The target is an OB-fold nucleic acid binding domain-containing protein from Dermacoccus.

Target sequence: MNLVSSSTRTAAATGAASRTPERPFVPSLASEWIGEQAEHVRVPVEIVAITDMGHRIQRYLVRQIGTHNLLEWSSARRYGFRVGDRVKLSGRVQAHIRRDDVCITTLHECFNPLRMT

Starting minibinder sequence: MKKIILTPKQKEELEIFYILAYEDYMDENKDKIKSDEDKEKIEKEFRKYIKKKIRKFIKKLLQ

Predicted structure:
């Protein structure tokens, strides 16, 4: 049980006073793309966000361990991964994209990612 | 085949189709995959196998 500070901001102007901000992972602007188009890569990663895309697809945003580099893949498999899990990820570079000025390497054909202990 | 332009929504649907097809194919062949070399061989076969299905799927998207 976390006994956090009991201080609560007084409602200043809106009905949002009871809402706490959610601050999930903030991608680093130091992220660099890795690999070349269609290159197979094998990287240890930490899961930093999971987004439900519908159609049984979840999108995993991950950070290459030891770096700031971000990668992303999507899958219909139910791995049971959670944010903070470390995974050995193997896949093929699909694209080098920018999302909000952050470099992300997207992967596809990711078969059998394995949780690291 | 002529140049094909997909909307962002259609591209997303094609991506979902590809993900689902890939994972089903690899699942059916998982017993054959003992190394990275095996994986690459099966994926090469998948890409040949899926080519016709992608064309059919794109035709449906454009109707």

All structures and binding outcomes here are computed predictions, not experimental measurements.

How does a design with the binder replacements Y18S, K30L, E40K and R47L bind compared with its parent, the starting sequence?

Result: It is predicted to bind far more weakly and is dropped. In the parent, Y18 on the binder's first helix hydrogen-bonds to target E109, and R47 on the second helix forms a salt bridge with it. Binder K30 and E40 have no lasting contacts. Losing partners for E109 may matter, but the variant cannot be placed reliably on the target, so its contacts are unknown.

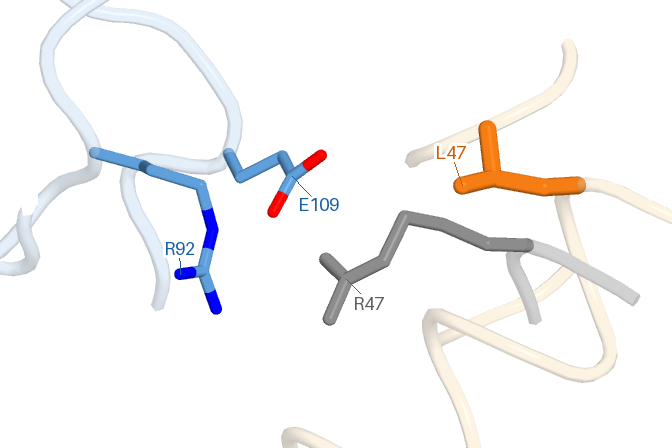
R47L near target R92 and E109, with the old side chain gray, the new one orange and target residues blue. Only one of the repeated predictions is pictured each time, with dashes for its possible hydrogen bonds; some don't hold up in repeat predictions, and the text doesn't count them.

Does a design with Y22F, K39M, E43Q and R47M improve on the parent sequence?

Result: No, predicted binding declines sharply. Binder F22 lacks the hydroxyl that bonds to the backbone of target E109, although binder Q43 gains a bond to that backbone. Binder M39 still rests against target F111, while M47 gives up the salt bridge to E109. That lost pairing may contribute, but no replacement is tested alone here.

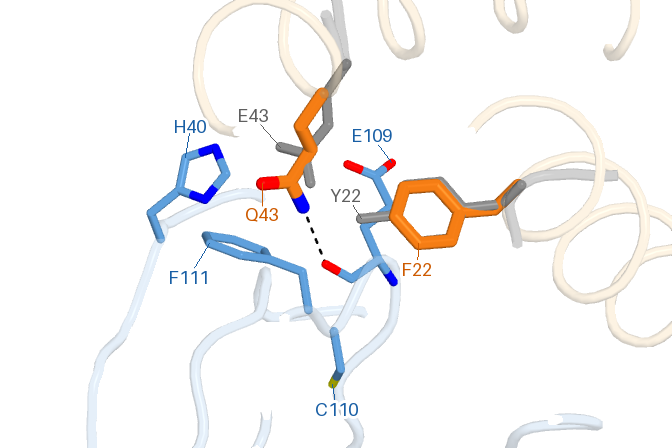
E43Q and Y22F, with target H40, E109, C110 and F111.

What is the expected effect of combining E15Y, Y18R, Y22F and R47H?

Result: It is expected to diminish binding greatly, so the parent stays. Binder R18 and F22 lose their hydrogen bonds to target E109, and H47 exchanges a salt bridge for a hydrogen bond there. Binder Y15 bonds to target S74, but I19 loses contact with that serine. A new salt bridge from binder E43 to target R92 apparently cannot offset the combined changes.

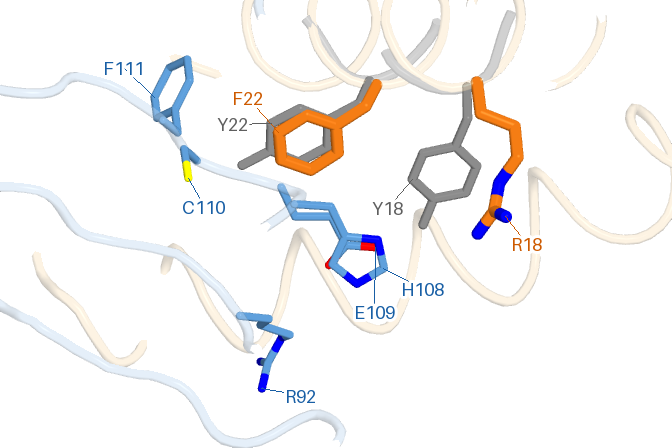
Y22F and Y18R, with target R92, H108, E109, C110 and F111.

Where does the K39Q design stand relative to the parent sequence?

Result: It is ahead in predicted binding and becomes the parent sequence. On the binder's second helix, glutamine lies against target F111 as lysine does, and binder E43 gains a salt bridge with target R92. One possible reason for the gain is that shedding a positive charge suits a target surface carrying R42 and R92.

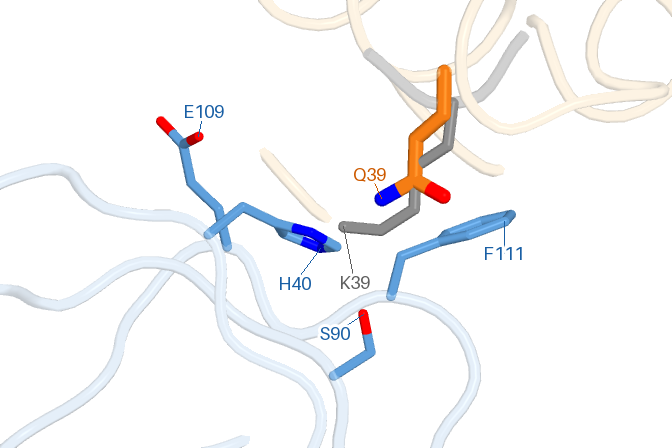
K39Q, with target H40, S90, E109 and F111.

True or false: relative to the parent sequence, E23D, I33V, D36E and E40Q together favor binding.

Result: False; they are predicted to disfavor it strongly. On the binder's first helix, the shorter D23 keeps hydrogen bonds to target S75 and A76, but loses close packing with S75 and a backbone hydrogen bond with R77. Binder V33, in the loop, still meets target F111, and binder E36 still pairs with target R42. Binder Q40 only grazes the target, and E43 loses its bridge to target R92. Reduced reach at position 23 is a plausible but unproven cause.

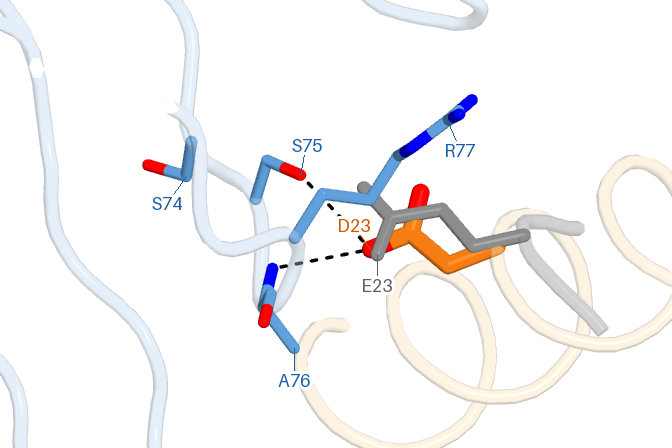
E23D, with target S74, S75, A76 and R77.

Would a design with Y22H, D27E, E43S and R47H be a step backward?

Result: Yes, modelled binding worsens. Binder H22 stays against target E109, and E27 preserves the salt bridge to target R77. The binder's second helix, however, loses its bridges from position 43 to target R92 and from position 47 to target E109, where histidine offers a hydrogen bond instead. Losing these together may contribute to the decline.

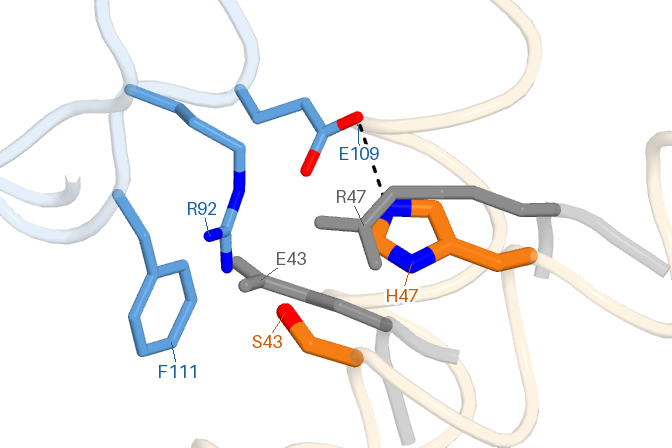
R47H and E43S, with target R92, E109 and F111.

How does a design with Y22H, E23Q, D27W and I33V bind compared with the parent sequence?

Result: It is predicted to bind much more weakly. In the parent, binder E23 hydrogen-bonds along target S75 to R77, D27 pairs with target R77, and Y22 and I33 touch target E109 and F111 respectively. Removing both acids beside an arginine could be costly, but no dependable model of this complex is available to confirm it.

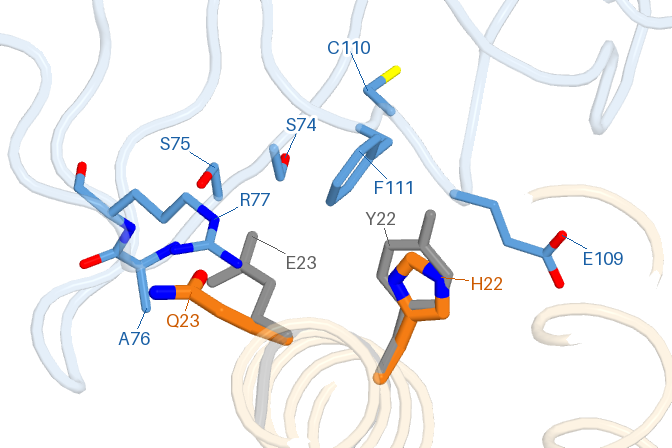
E23Q and Y22H laid onto the parent's pose, with target S74 to R77 and E109 to F111.

Does K30R improve binding over the parent sequence?

Result: No, predicted binding is on a par, and the parent is kept. Lysine at this site on the binder's first helix has no consistent partner. Arginine comes near the similarly charged target R77, with no evident net cost or benefit.

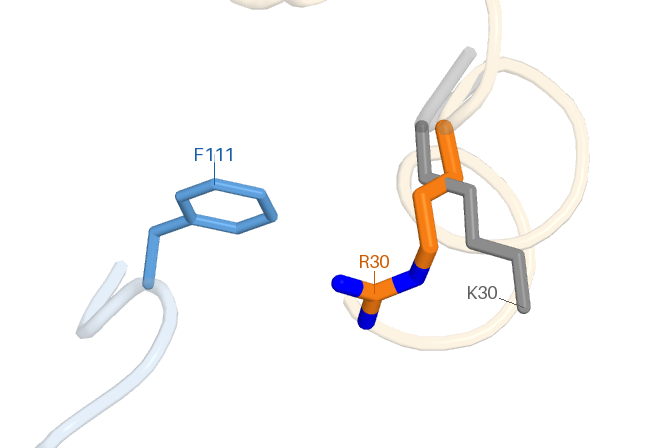
K30R, with target F111.

What is the expected effect of Y18F on binding?

Result: It is expected to diminish binding. Without its hydroxyl, binder residue 18 cannot hydrogen-bond to target E109, and the ring settles against target H108. This replacement alone causes the decline, though the contacts do not distinguish the cost of the missing bond from that of the ring's new packing.

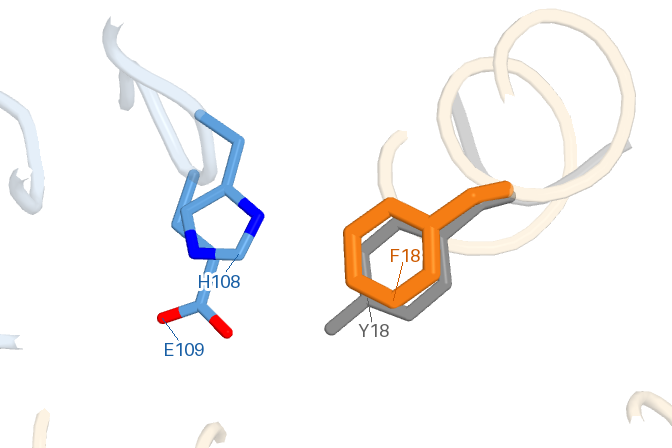
Y18F, with target H108 and E109.

Where does a design with I16A, L20I, D27E and K30R stand relative to the parent sequence?

Result: It is ahead in computed binding, and all four first-helix replacements join K39Q in the new parent. The smaller binder A16 still touches target H55 and I57, while I20 sits against target A76, which leucine only brushes. Binder E27 retains the bridge to target R77. Binder R30, though near that positive charge, now lies against target F111 and hydrogen-bonds to N112. K30R alone makes little difference, so the gain seems to need at least one of the other replacements.

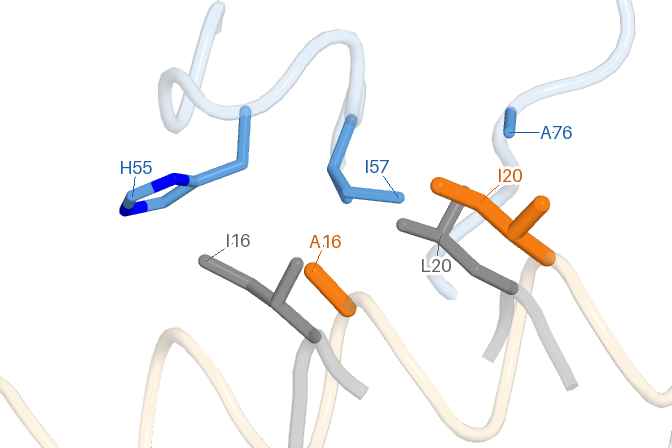
I16A and L20I, with target H55, I57 and A76.

True or false: relative to the parent sequence, Y22F favors binding.

Result: False; predicted binding is essentially unaffected, and tyrosine stays. Binder F22 loses the hydrogen bond to the backbone of target E109 but keeps its ring against that residue. The hydroxyl therefore appears dispensable in this parent.

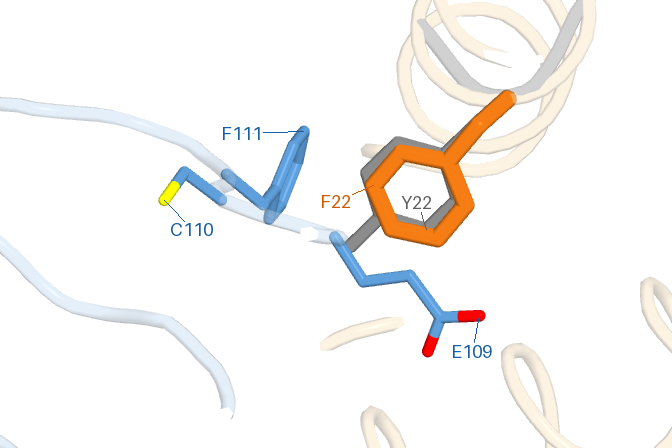
Y22F, with target E109, C110 and F111.

Would a design with A16L, E23D, Q39I and E43K be a step backward?

Result: Yes, predicted binding worsens greatly. Binder D23 keeps its bonds to target S75 and A76 but loses hold of R77, again suggesting that aspartate is too short. Binder L16 loses target H55, while I39 remains against target F111. Binder K43 forfeits the bridge to target R92 and bonds to the backbone of target E109. New contacts elsewhere do not rescue the design, and the blame cannot be assigned to one replacement.

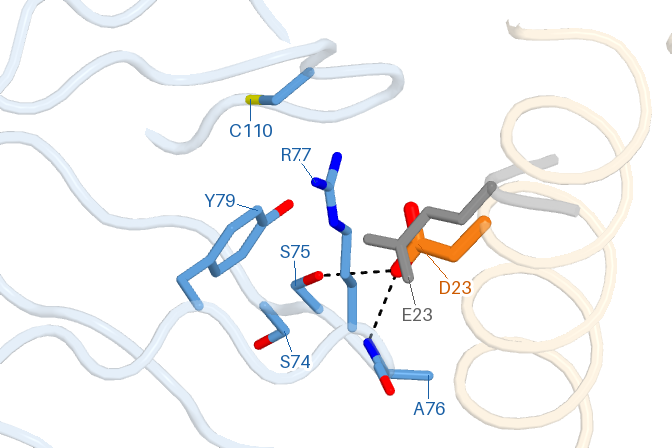
E23D, with target S74 to R77, Y79 and C110.

How does a design with A16I, I19K, Y22W and R30Y bind compared with the parent sequence?

Result: It is modelled to bind far more weakly. Binder K19 brings a charge beside the nonpolar target I57 and loses target S75, while binder I16 no longer reaches I57. Binder W22 bonds to the backbone of target C110 rather than E109, and Y30 loses the bond to target N112. The unchanged binder E23 also loses its bonds to the backbone of target A76 and R77, suggesting that the replacements together disturb how the helix sits.

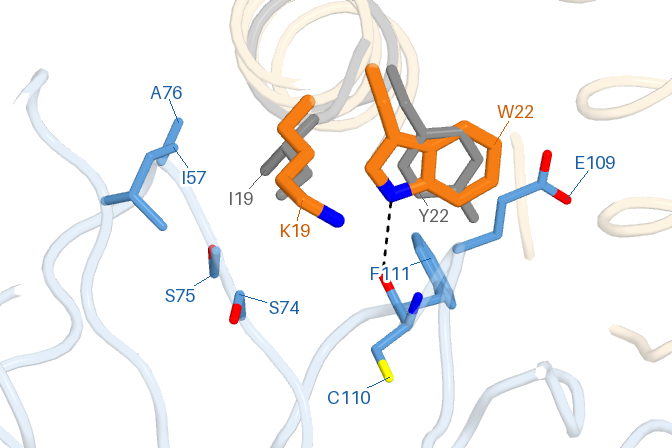
I19K and Y22W, with target I57, S74 to A76 and E109 to F111.

Does E37K improve binding over the parent sequence?

Result: No, computed binding is about equal, and the replacement is not kept. Neither side chain at this site on the binder's second helix engages the target consistently, which probably explains why reversing the charge matters so little.

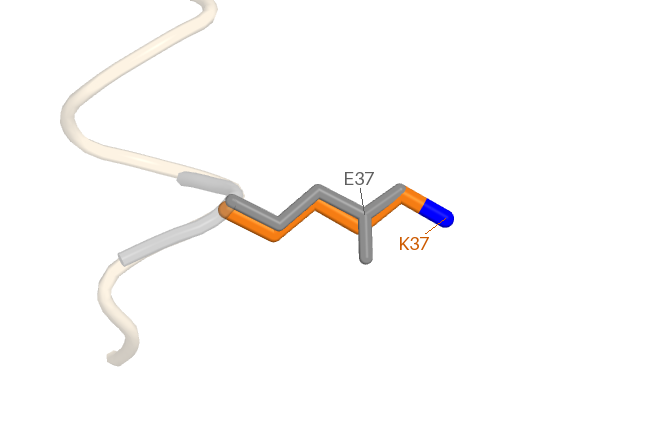
E37K, with no target residue close enough to be drawn.

What is the expected effect of E43T on binding?

Result: It is expected to have no appreciable effect, so the parent stands. Binder E43 pairs with target R92 but also lies near the negative target E109. Threonine removes both the attraction and the repulsion, which may roughly cancel. It rests against E109, while binder E40 gains contact with target H40.

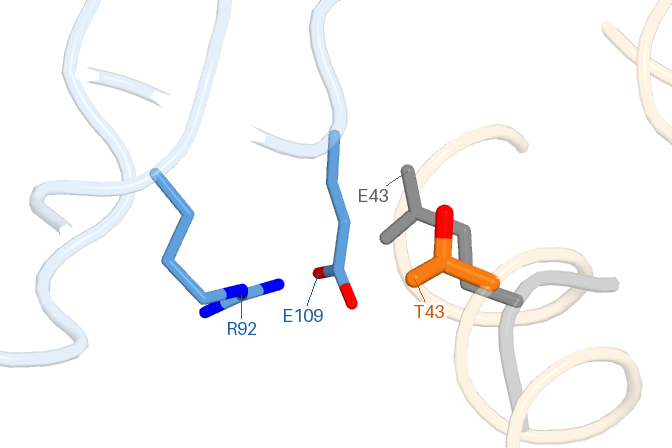
E43T, with target R92 and E109.

Where does a design with I5N, E13K, Y18L and R47H stand relative to the parent sequence?

Result: It is level in predicted binding and is not adopted. Binder loop position 5 has no stable target contact either way, and K13 touches target H55 as glutamate does. Binder L18 loses the hydrogen bond to target E109, while H47 replaces its salt bridge with a hydrogen bond and ends the like-charge approach to target R92. The bond from position 18 thus seems not always necessary, although the contacts do not explain why this combination is tolerated and Y18F is not.

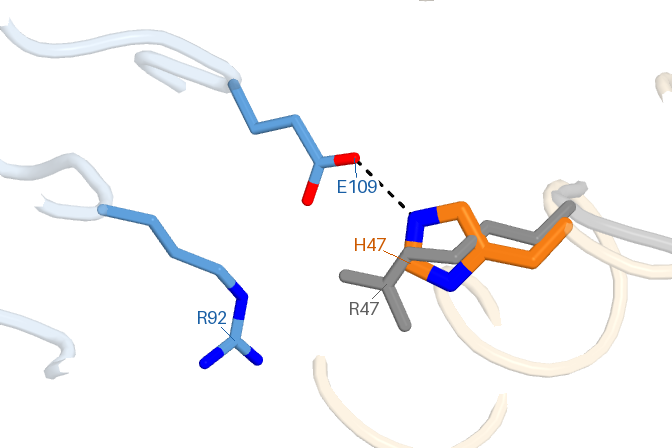
R47H, with target R92 and E109.

The best design overall carries I16A, L20I, D27E, K30R and K39Q. It is predicted to bind far better than the starting sequence, with a confidently modelled interface.

Final sequence: MKKIILTPKQKEELEAFYIIAYEDYMEENRDKIKSDEDQEKIEKEFRKYIKKKIRKFIKKLLQ

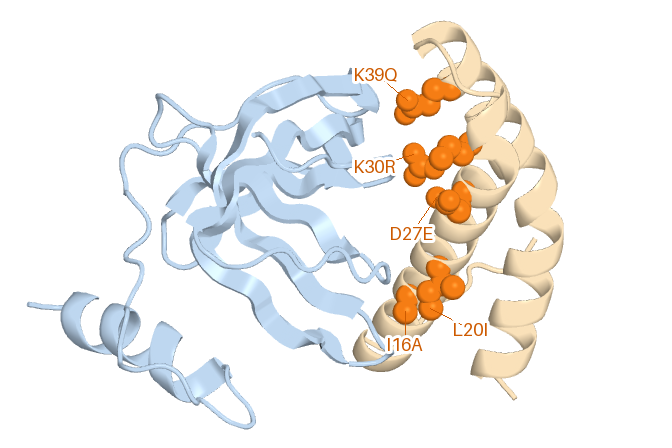
The final complex, with the target pale blue, the binder pale orange and side chains that differ from the start as orange spheres.

Against this target, the predictions favor a first helix with nonpolar A16, I19 and I20 covering target H55, I57 and S74 to A76. They favor glutamate at binder position 23, long enough to hydrogen-bond along target S75 to R77, and an acid at 27 to pair with R77. Around target F111, the preferred binder places nonpolar M26 and I33, neutral Q39, and R30, which also reaches target N112. Binder D36 supplies an acid for target R42.

Facing target E109, the models favor tyrosine over phenylalanine at binder position 18, accept either ring at 22, and allow a hydrogen-bond donor at 47, either arginine or, in one combination, histidine. Position 43 accepts glutamate or threonine. The predictions argue against Y18F and, less certainly because the evidence comes from combined replacements, against shortening or neutralizing E23, putting a charge at 19, or making 47 nonpolar.